Sequence changes in a minibinder against the UPF0102 protein KS4_31340

The target was UPF0102 protein KS4_31340 from Planctomycetota, in a sequence that may be one domain of the full protein.

Target sequence: MKNLLNNLVNKVTDHITNRDTHIHTIGYRGETAATRFLRKNNYRIIRRNLKFRLGEVDILARDPDGQTIVLIEVKSTAAADNAPPPEVHVNHDKQEKLITLAAIIQKKFNLQLHPLRIDVITVTFPDKITAQPTIRHHPNAVEIGQSHWL

Starting sequence of the 75-residue minibinder: SEIEDILDKLVKAVEKDDDKKIEKYYEKLKRAFQRKGKLSKKEVKKVLDYVKKKTGDEDVADEVAWFILTIVASQ

Predicted complex (target, then binder):
Amino acid sequence: MKNLLNNLVNKVTDHITNRDTHIHTIGYRGETAATRFLRKNNYRIIRRNLKFRLGEVDILARDPDGQTIVLIEVKSTAAADNAPPPEVHVNHDKQEKLITLAAIIQKKFNLQLHPLRIDVITVTFPDKITAQPTIRHHPNAVEIGQSHWL
Amino acid sequence: SEIEDILDKLVKAVEKDDDKKIEKYYEKLKRAFQRKGKLSKKEVKKVLDYVKKKTGDEDVADEVAWFILTIVASQ
């Protein structure tokens, strides 16, 4: 699958739009799959690829209770032989960035009265092109301390 | 056209997450592209634009577009 996708990029890069170029990447496909998963589970998608100077949030959503704002980090992988399961763990530096981004988002979108949660979604694509990916949702994968709610 | 009819069905199958119909219409689309021969970049763009018009769901359109590009890359 990776070799097919790399060949596709090389073959069509000069003649397709930036969006068309992105759809073949495993990261973009993973985000698309995660978005569809969230919608099926009654999440409301607020924004995708929300960018700030400090970093970006893959998906910003409202959970089914209608009150909790969820920052979602999407981790995508191919189910190749010998590939390890997608790592759910977020390293310390990325955790600090996500927590800081949550505070910035609260201020920018006037969400200070909403509970915040940081989740990870892992997306594993099988070798069969037409098969659906395996999606795992890990709520509260990055815990926000009480001192960060302010 | 034959390709457009297959694409309409593939879009609906993706919207419903119907794996069996997705595989069915992917294979029919692959065979139709094989009969047509190698598509020019302009022809590929027309097919991709057609899919974008057929569904208001951007995520469905992107998934069907990816299926098209995998078939084109295999030519």
């Amino acid at each position: 699958m990776k070799n097919l996708l790399n060949n596709l990029v090389n073959k069509v890069t000069d003649h397709i739009t930036n969006r068309d170029t992105h759809i073949h990447t495993i990261g973009y496909r993973g985000e698309t799959a995660a978005t569809r998963f969230l919608r099926k589970n009654n999440y409301r998608i607020i924004r995708r690829n929300l960018k700030f100077r400090l970093g970006e949030v893959d998906i910003l959503a409202r959970d089914p209770d209608g009150q909790t704002i969820v920052l979602i980090e999407v981790k995508s992988t191919a189910a190749a032989d010998n590939a390890p399961p997608p790592e759910v763990h977020v390293n310390h530096d990325k955790q600090e960035k996500l927590i800081t981004l949550a505070a910035i988002i609260q201020k920018k979108f006037n969400l200070q009265l909403h509970p915040l949660r940081i989740d990870v979604i892992t997306v594993t694509f099988p070798d069969k092109i037409t098969a659906q990916p395996t999606i795992r949702h890990h709520p509260n994968a990055v815990e926000i301390g009480q001192s960060h709610w302010l | 056209s034959e390709i457009e009819d297959i694409l309409d069905k593939l879009v609906k199958a993706v919207e419903k997450d119907d794996d069996k119909k997705i595989e069915k219409y992917y294979e029919k689309l692959k065979r139709a592209f094989q009969r047509k021969g190698k598509l020019s970049k302009k022809e590929v763009k027309k097919v991709l634009d057609y899919v974008k018009k057929k569904t208001g769901d951007e995520d469905v359109a992107d998934e069907v577009a990816w299926f098209i590009l995998t078939i084109v890359a295999s030519q």

No binding was ever measured here: the structures, and every gain or loss in binding described below, are a model's predictions.

The first mutant carried a single swap in helix 4 of the binder, F67M. It was predicted to weaken binding, and the starting design remained the current lead. In that design, the binder's F67 lay against I129 and T130 in a loop of the target. The model gave no reliable placement for M67, so its new contacts cannot be read. Loss of the flat aromatic ring may be part of the reason.

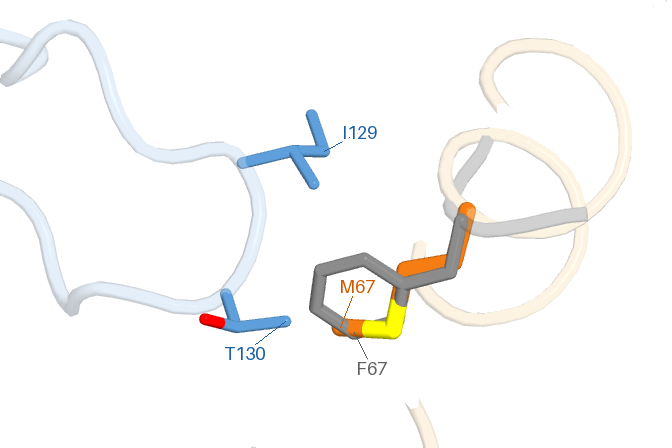
F67M, with the old side chain in gray, the new one in orange and the target's I129 and T130 in blue. Throughout, dashed lines are the polar contacts of just the one model drawn; the description keeps to bonds found in a majority of the models.

The second mutant combined K41T in helix 3 with D62V and A65V in helix 4. It underperformed the current lead in silico and was not kept. Before the swaps, the binder's K41 packed against the target's H15, D62 packed against and hydrogen-bonded to Y28, and A65 only grazed I23. None of the three new side chains was placed with confidence. D62V removed a charge and the means to hydrogen-bond, which probably did not help, but the three effects cannot be separated.

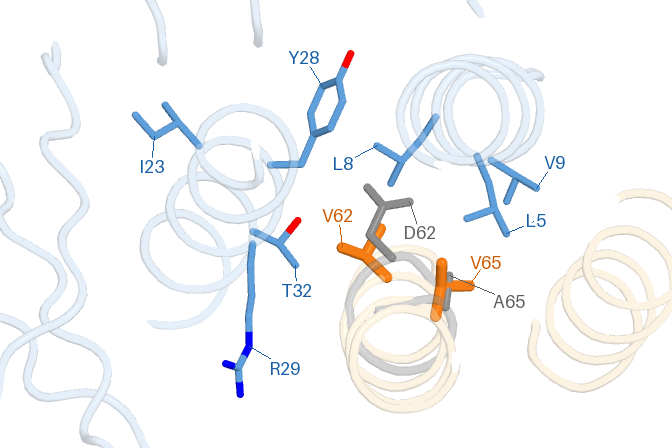
D62V and A65V on the binder, near the target's L5, L8, V9, I23, Y28, R29 and T32.

A65P was then tried alone, in the middle of helix 4. The modelled interaction became much weaker, and the starting design stayed in the lead. A65 had made only slight contact with the target's I23, so lost contacts do not account for a drop of this size. The likelier cause lies within the binder: proline fits poorly inside a helix, and this helix carries much of the interface. The modelled pose was too uncertain to show the damage directly.

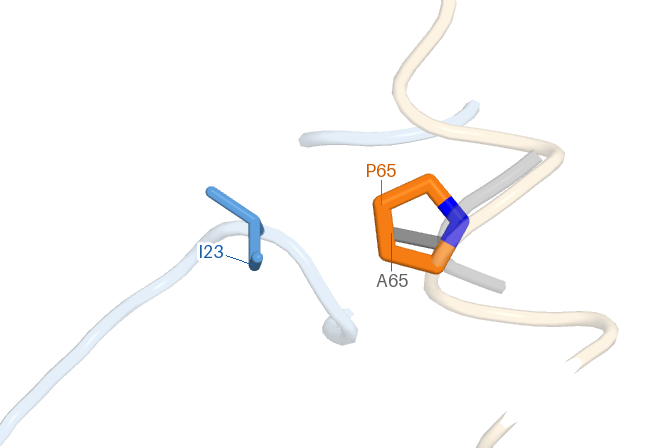
A65P on the binder, beside the target's I23.

The next mutant was W66D, also in helix 4. Binding was predicted to weaken, so the current lead was unchanged. The binder's W66 had packed across the target's L5, H24, R29 and I129, a broad surface that is partly greasy. No dependable position emerged for D66. A small, charged side chain cannot replace the packing of a large aromatic one, which plausibly explains the loss even with the target's R29 nearby.

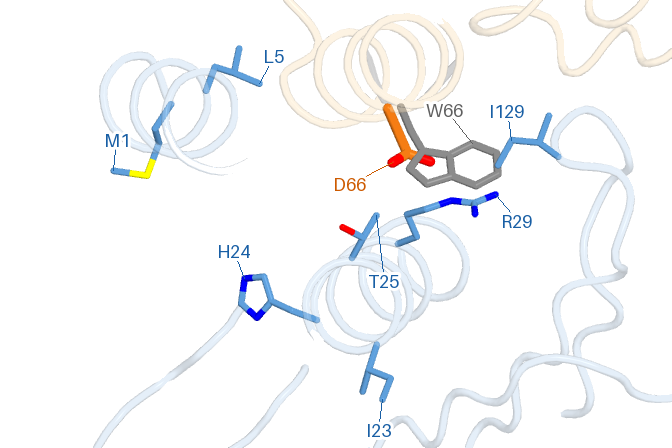
W66D on the binder, with the target's M1, L5, I23, H24, T25, R29 and I129.

Y26R in helix 2 and A73L near the end of helix 4 were tested together. The pair underperformed in silico and was set aside. The binder's Y26 had packed on the target's I129 and T130, while A73 had touched L8. Neither replacement could be located confidently. Arginine puts a positive charge where an aromatic ring had rested on a largely uncharged loop, a possible cause, though the share due to A73L remains unknown.

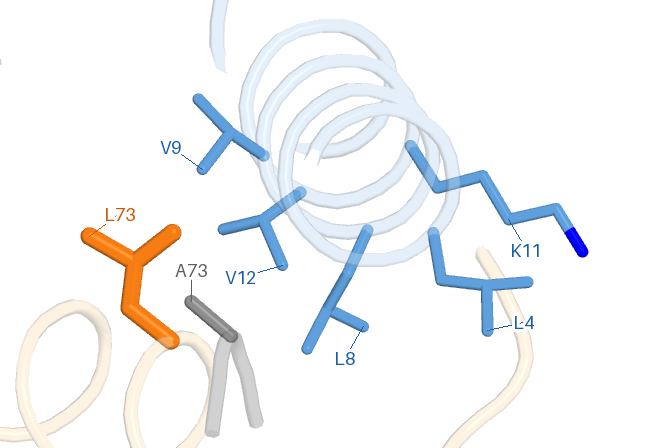
A73L on the binder, near the target's L4, L8, K11, V9 and V12.

Another double mutant joined D17E, in the loop before helix 2, to F67I in helix 4. It was predicted to weaken binding severely, leaving the starting design in front. The binder's D17 had formed salt bridges with the target's R36 and K40, and F67 had covered I129 and T130. The new contacts could not be resolved. Since D17E keeps the negative charge, loss of the aromatic ring at 67 is the more natural suspect, but this mutant does not isolate it.

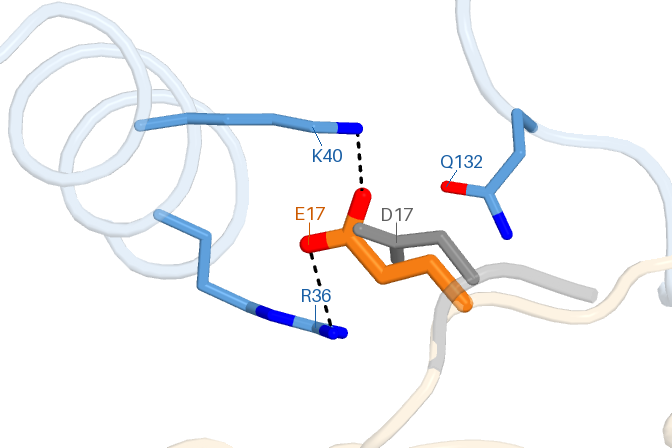
D17E on the binder, with the target's R36, K40 and Q132.

E23Y in helix 2 was paired with D59N at the start of helix 4. In silico, this mutant fell far below the current lead and was dropped. The binder's E23 had packed on and formed a salt bridge with the target's K128. D59 had packed on T32 and R36 and made salt bridges with R39 and R48. Both swaps removed a negative charge facing basic residues, a reasonable explanation for the fall, although the modelled pose was not trustworthy and the two effects are merged.

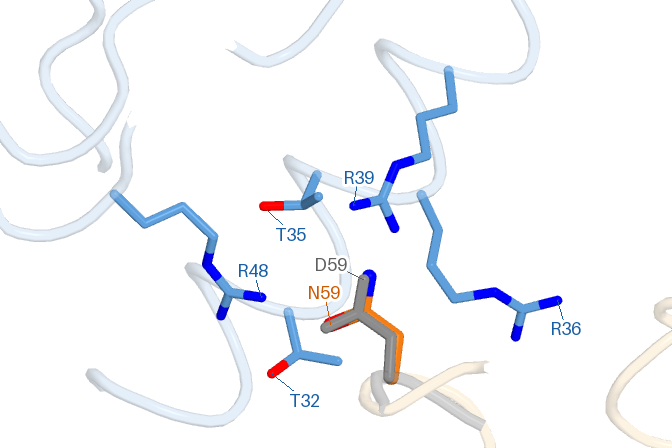
D59N on the binder, laid onto the earlier design's pose, with the target's T32, T35, R36, R39 and R48.

Three swaps came next: D17E in the loop, Y26W in helix 2 and D59V in helix 4. Together they were predicted to strengthen binding, and this mutant became the current lead. E17 kept the salt bridges to the target's R36 and K40 and also packed on R36. W26 stayed on I129 and T130. V59 gave up its predecessor's salt bridges to R39 and R48 but packed on T32, T35, R36 and R39. Elsewhere, the binder's D57 gained a salt bridge with R39, E23 packed on T130, and the backbone of E15 hydrogen-bonded to R36. Retained charge at 17 and added nonpolar packing at 59 may both have contributed; no single swap can be credited.

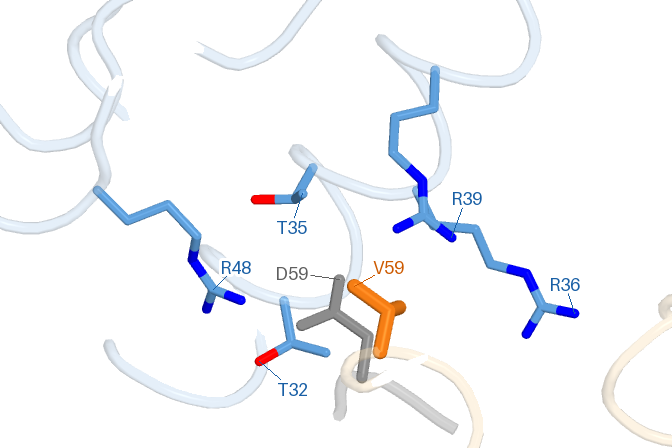
D59V on the binder, with the target's T32, T35, R36, R39 and R48.

W66D was tried again, now on the new lead. Once more the modelled interaction got weaker, and the lead held. Here the binder's W66 packed on the target's N6, V9, H24 and R29, a somewhat different set from before. D66 again had no confident placement. The repeated loss suggests that this position needs bulk more than charge, even with its neighbors altered.

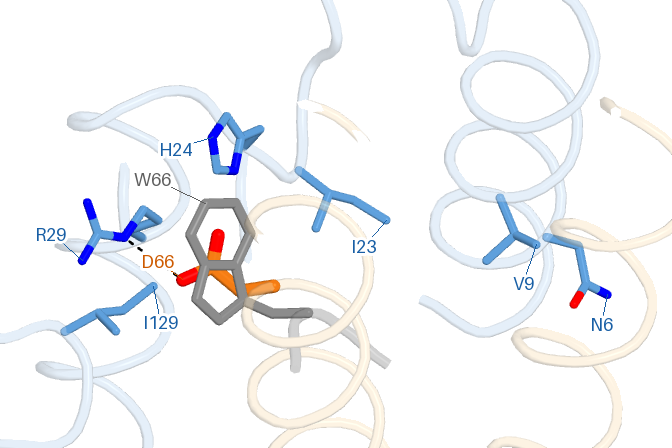
W66D on the binder in the new lead, with the target's N6, V9, I23, H24, R29 and I129.

The following mutant combined E17I in the loop, D19A in helix 2 and W66S in helix 4. Its binding was predicted to be far weaker, and it was discarded. The binder's E17 had held salt bridges to the target's R36 and K40, D19 had packed on Q132, and W66 had covered N6, V9, H24 and R29. The interface could not be modelled confidently afterwards. E17I removes a charge opposite two basic residues and W66S removes an aromatic ring; either loss, or both, could underlie the result.

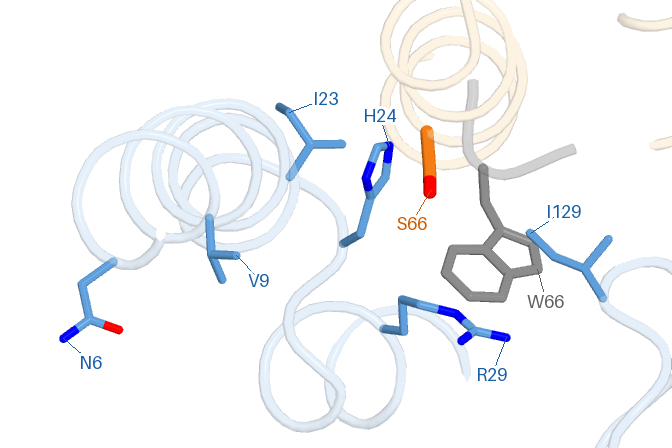
W66S on the binder, with the target's N6, V9, I23, H24, R29 and I129.

A73D stood alone in the next mutant. Predicted binding was about the same as the lead's, so the lead was retained. The binder's A73 had packed on the target's L8 and V9, and D73 kept no stable contact with the target. K41 also lost its contacts with H15 and I16, and the backbone hydrogen bond from E15 to R36 disappeared. The contacts do not explain why these losses cost so little; perhaps the small alanine had contributed little to begin with.

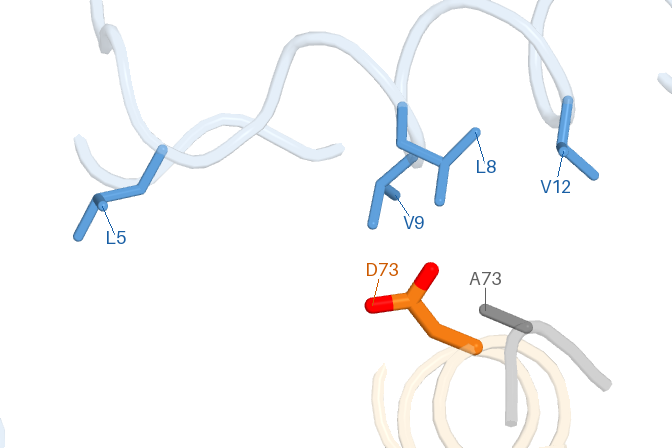
A73D on the binder, with the target's L5, L8, V9 and V12.

E23D in helix 2, S40T in the loop before helix 3 and V59D in helix 4 were then combined. This mutant greatly underperformed in silico, and the lead did not change. The binder's E23 had made a salt bridge with the target's K128 and packed on T130, S40 had no steady contact, and V59 had packed on T32, T35, R36 and R39. The replacements could not be placed reliably. E23D keeps its charge on a shorter side chain, while V59D exchanges nonpolar packing for charge, so either might have hurt.

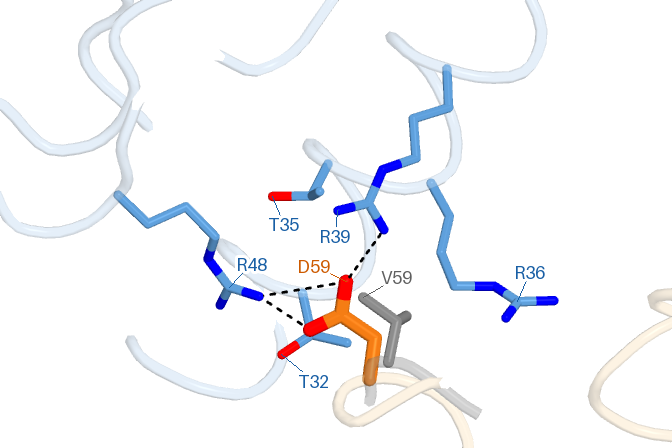
V59D on the binder, with the target's T32, T35, R36, R39 and R48.

V59E and W66D, both in helix 4, formed the next pair. The modelled interaction weakened sharply, and the pair was rejected. V59 had packed on the target's T32, T35, R36 and R39, and W66 on N6, V9, H24 and R29. No confident contacts were available for the new residues. W66D had already been unfavorable by itself, so it probably accounts for part of the loss; what V59E added is unclear.

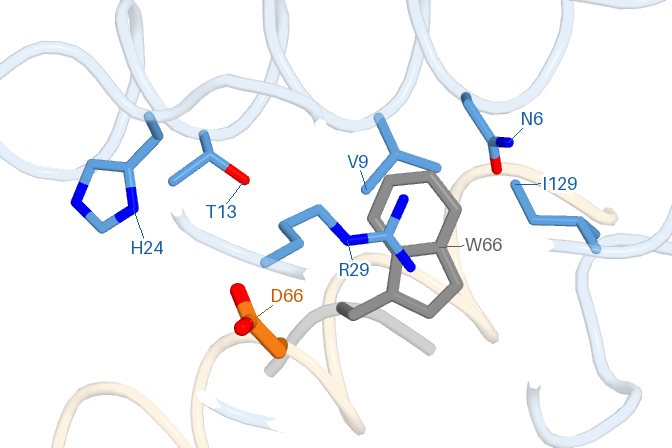
W66D on the binder, made together with V59E, with the target's N6, V9, T13, H24, R29 and I129.

D19T in helix 2 was joined to W66F in helix 4. The mutant outperformed the lead in silico and replaced it. T19 only skimmed the target's T130, A131 and Q132, where D19 had packed on Q132. F66 left N6, V9 and H24, kept R29, and gained T25 and I129. The binder's D62 now packed on Y28 and T70 on I129, while K41 lost H15. Phenylalanine keeps an aromatic ring at 66, which may be why it was tolerated, but the gain belongs to the pair.

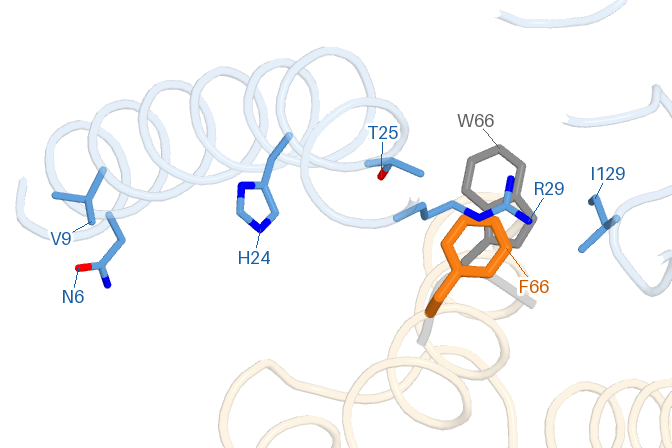
W66F on the binder, with the target's N6, V9, H24, T25, R29 and I129.

The next swap was D62E alone, in helix 4. It was predicted to strengthen binding, and it became the current lead. D62 had packed on the target's Y28. E62 instead packed on L5, L8 and T32, hydrogen-bonded to T32 and formed a salt bridge with R48. The pose shifted as well: the binder's L48 reached V9, and K52 packed on L5 and hydrogen-bonded to N6. The longer side chain, with its charge intact, plausibly suits a place where basic and greasy residues lie close together.

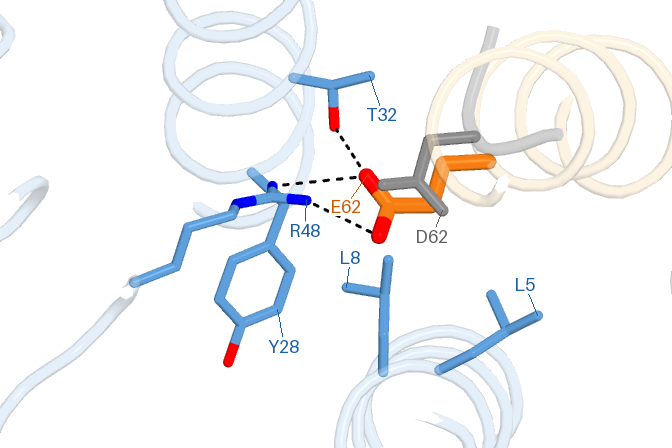
D62E on the binder, with the target's L5, L8, Y28, T32 and R48.

K45Q, in helix 3, followed. Predicted binding was essentially unchanged, and the lead stayed as it was. K45 had no steady contact with the target, and Q45 made only light contact with N6 and V9. A65 also came to pack on L5. With so little at stake at this position, a near-neutral result is unsurprising.

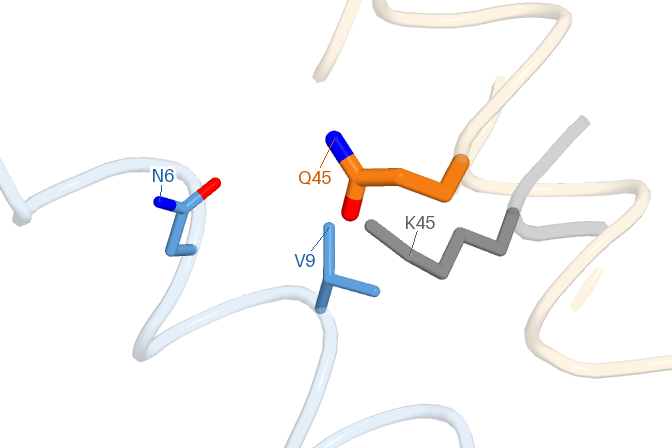
K45Q on the binder, with the target's N6 and V9.

T19S in helix 2 was tested with E63V in helix 4. Binding was predicted to weaken greatly, and the mutant was not adopted. The binder's T19 had made only faint contact with the target's T130 and Q132, whereas E63 had formed a salt bridge with R36. The new pose was unreliable. Losing the negative charge opposite R36 is the likelier cause, though T19S was not tested separately.

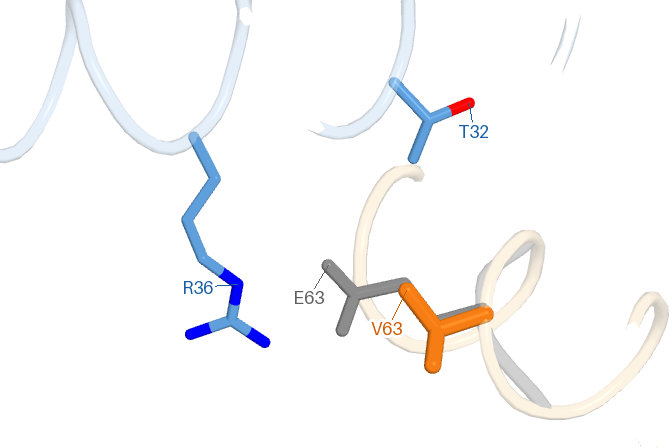
E63V on the binder, laid onto the earlier design's pose, with the target's T32 and R36.

The best design overall was therefore the D62E mutant, which carried D17E, D19T, Y26W, D59V, D62E and W66F. It was predicted to bind far more strongly than the starting design, with a confidently modelled interface.

Sequence of the best design: SEIEDILDKLVKAVEKEDTKKIEKYWEKLKRAFQRKGKLSKKEVKKVLDYVKKKTGDEVVAEEVAFFILTIVASQ

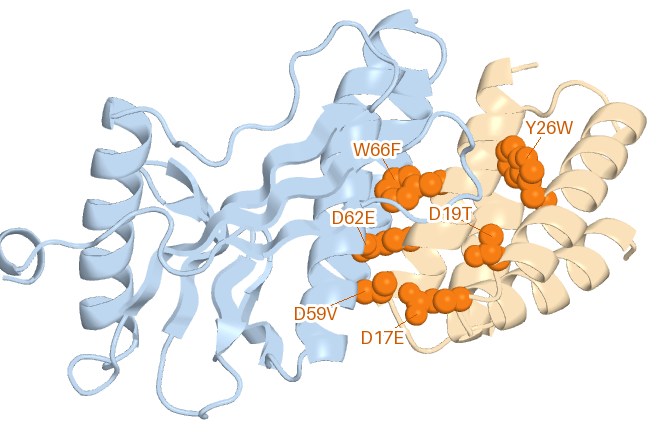
The whole complex, with the target in pale blue, the binder in pale orange and the side chains that differ from the start as orange spheres.

For this target, the predictions favor a binder that pairs negative charge with aromatic and greasy packing. Positions 17, 23 and 63 face the target's basic R36, K40 and K128, and glutamate serves there in the best design; swaps that removed these charges appeared only in losing combinations. Position 62 gives the clearest lesson, since D62E improved the prediction by itself, reaching R48, T32, L5 and L8. Positions 26, 66 and 67 call for aromatic side chains against I129, T130, R29 and their neighbors. Aspartate at 66 and methionine at 67 each did harm alone, whereas the benefit of W26 and F66 was seen only alongside other swaps. Valine at 59 suits the patch formed by T32, T35, R36 and R39, although its part in the gain was never isolated. Proline at 65 is best avoided, while positions 45 and 73 appear to leave some freedom, at least for the single swaps K45Q and A73D.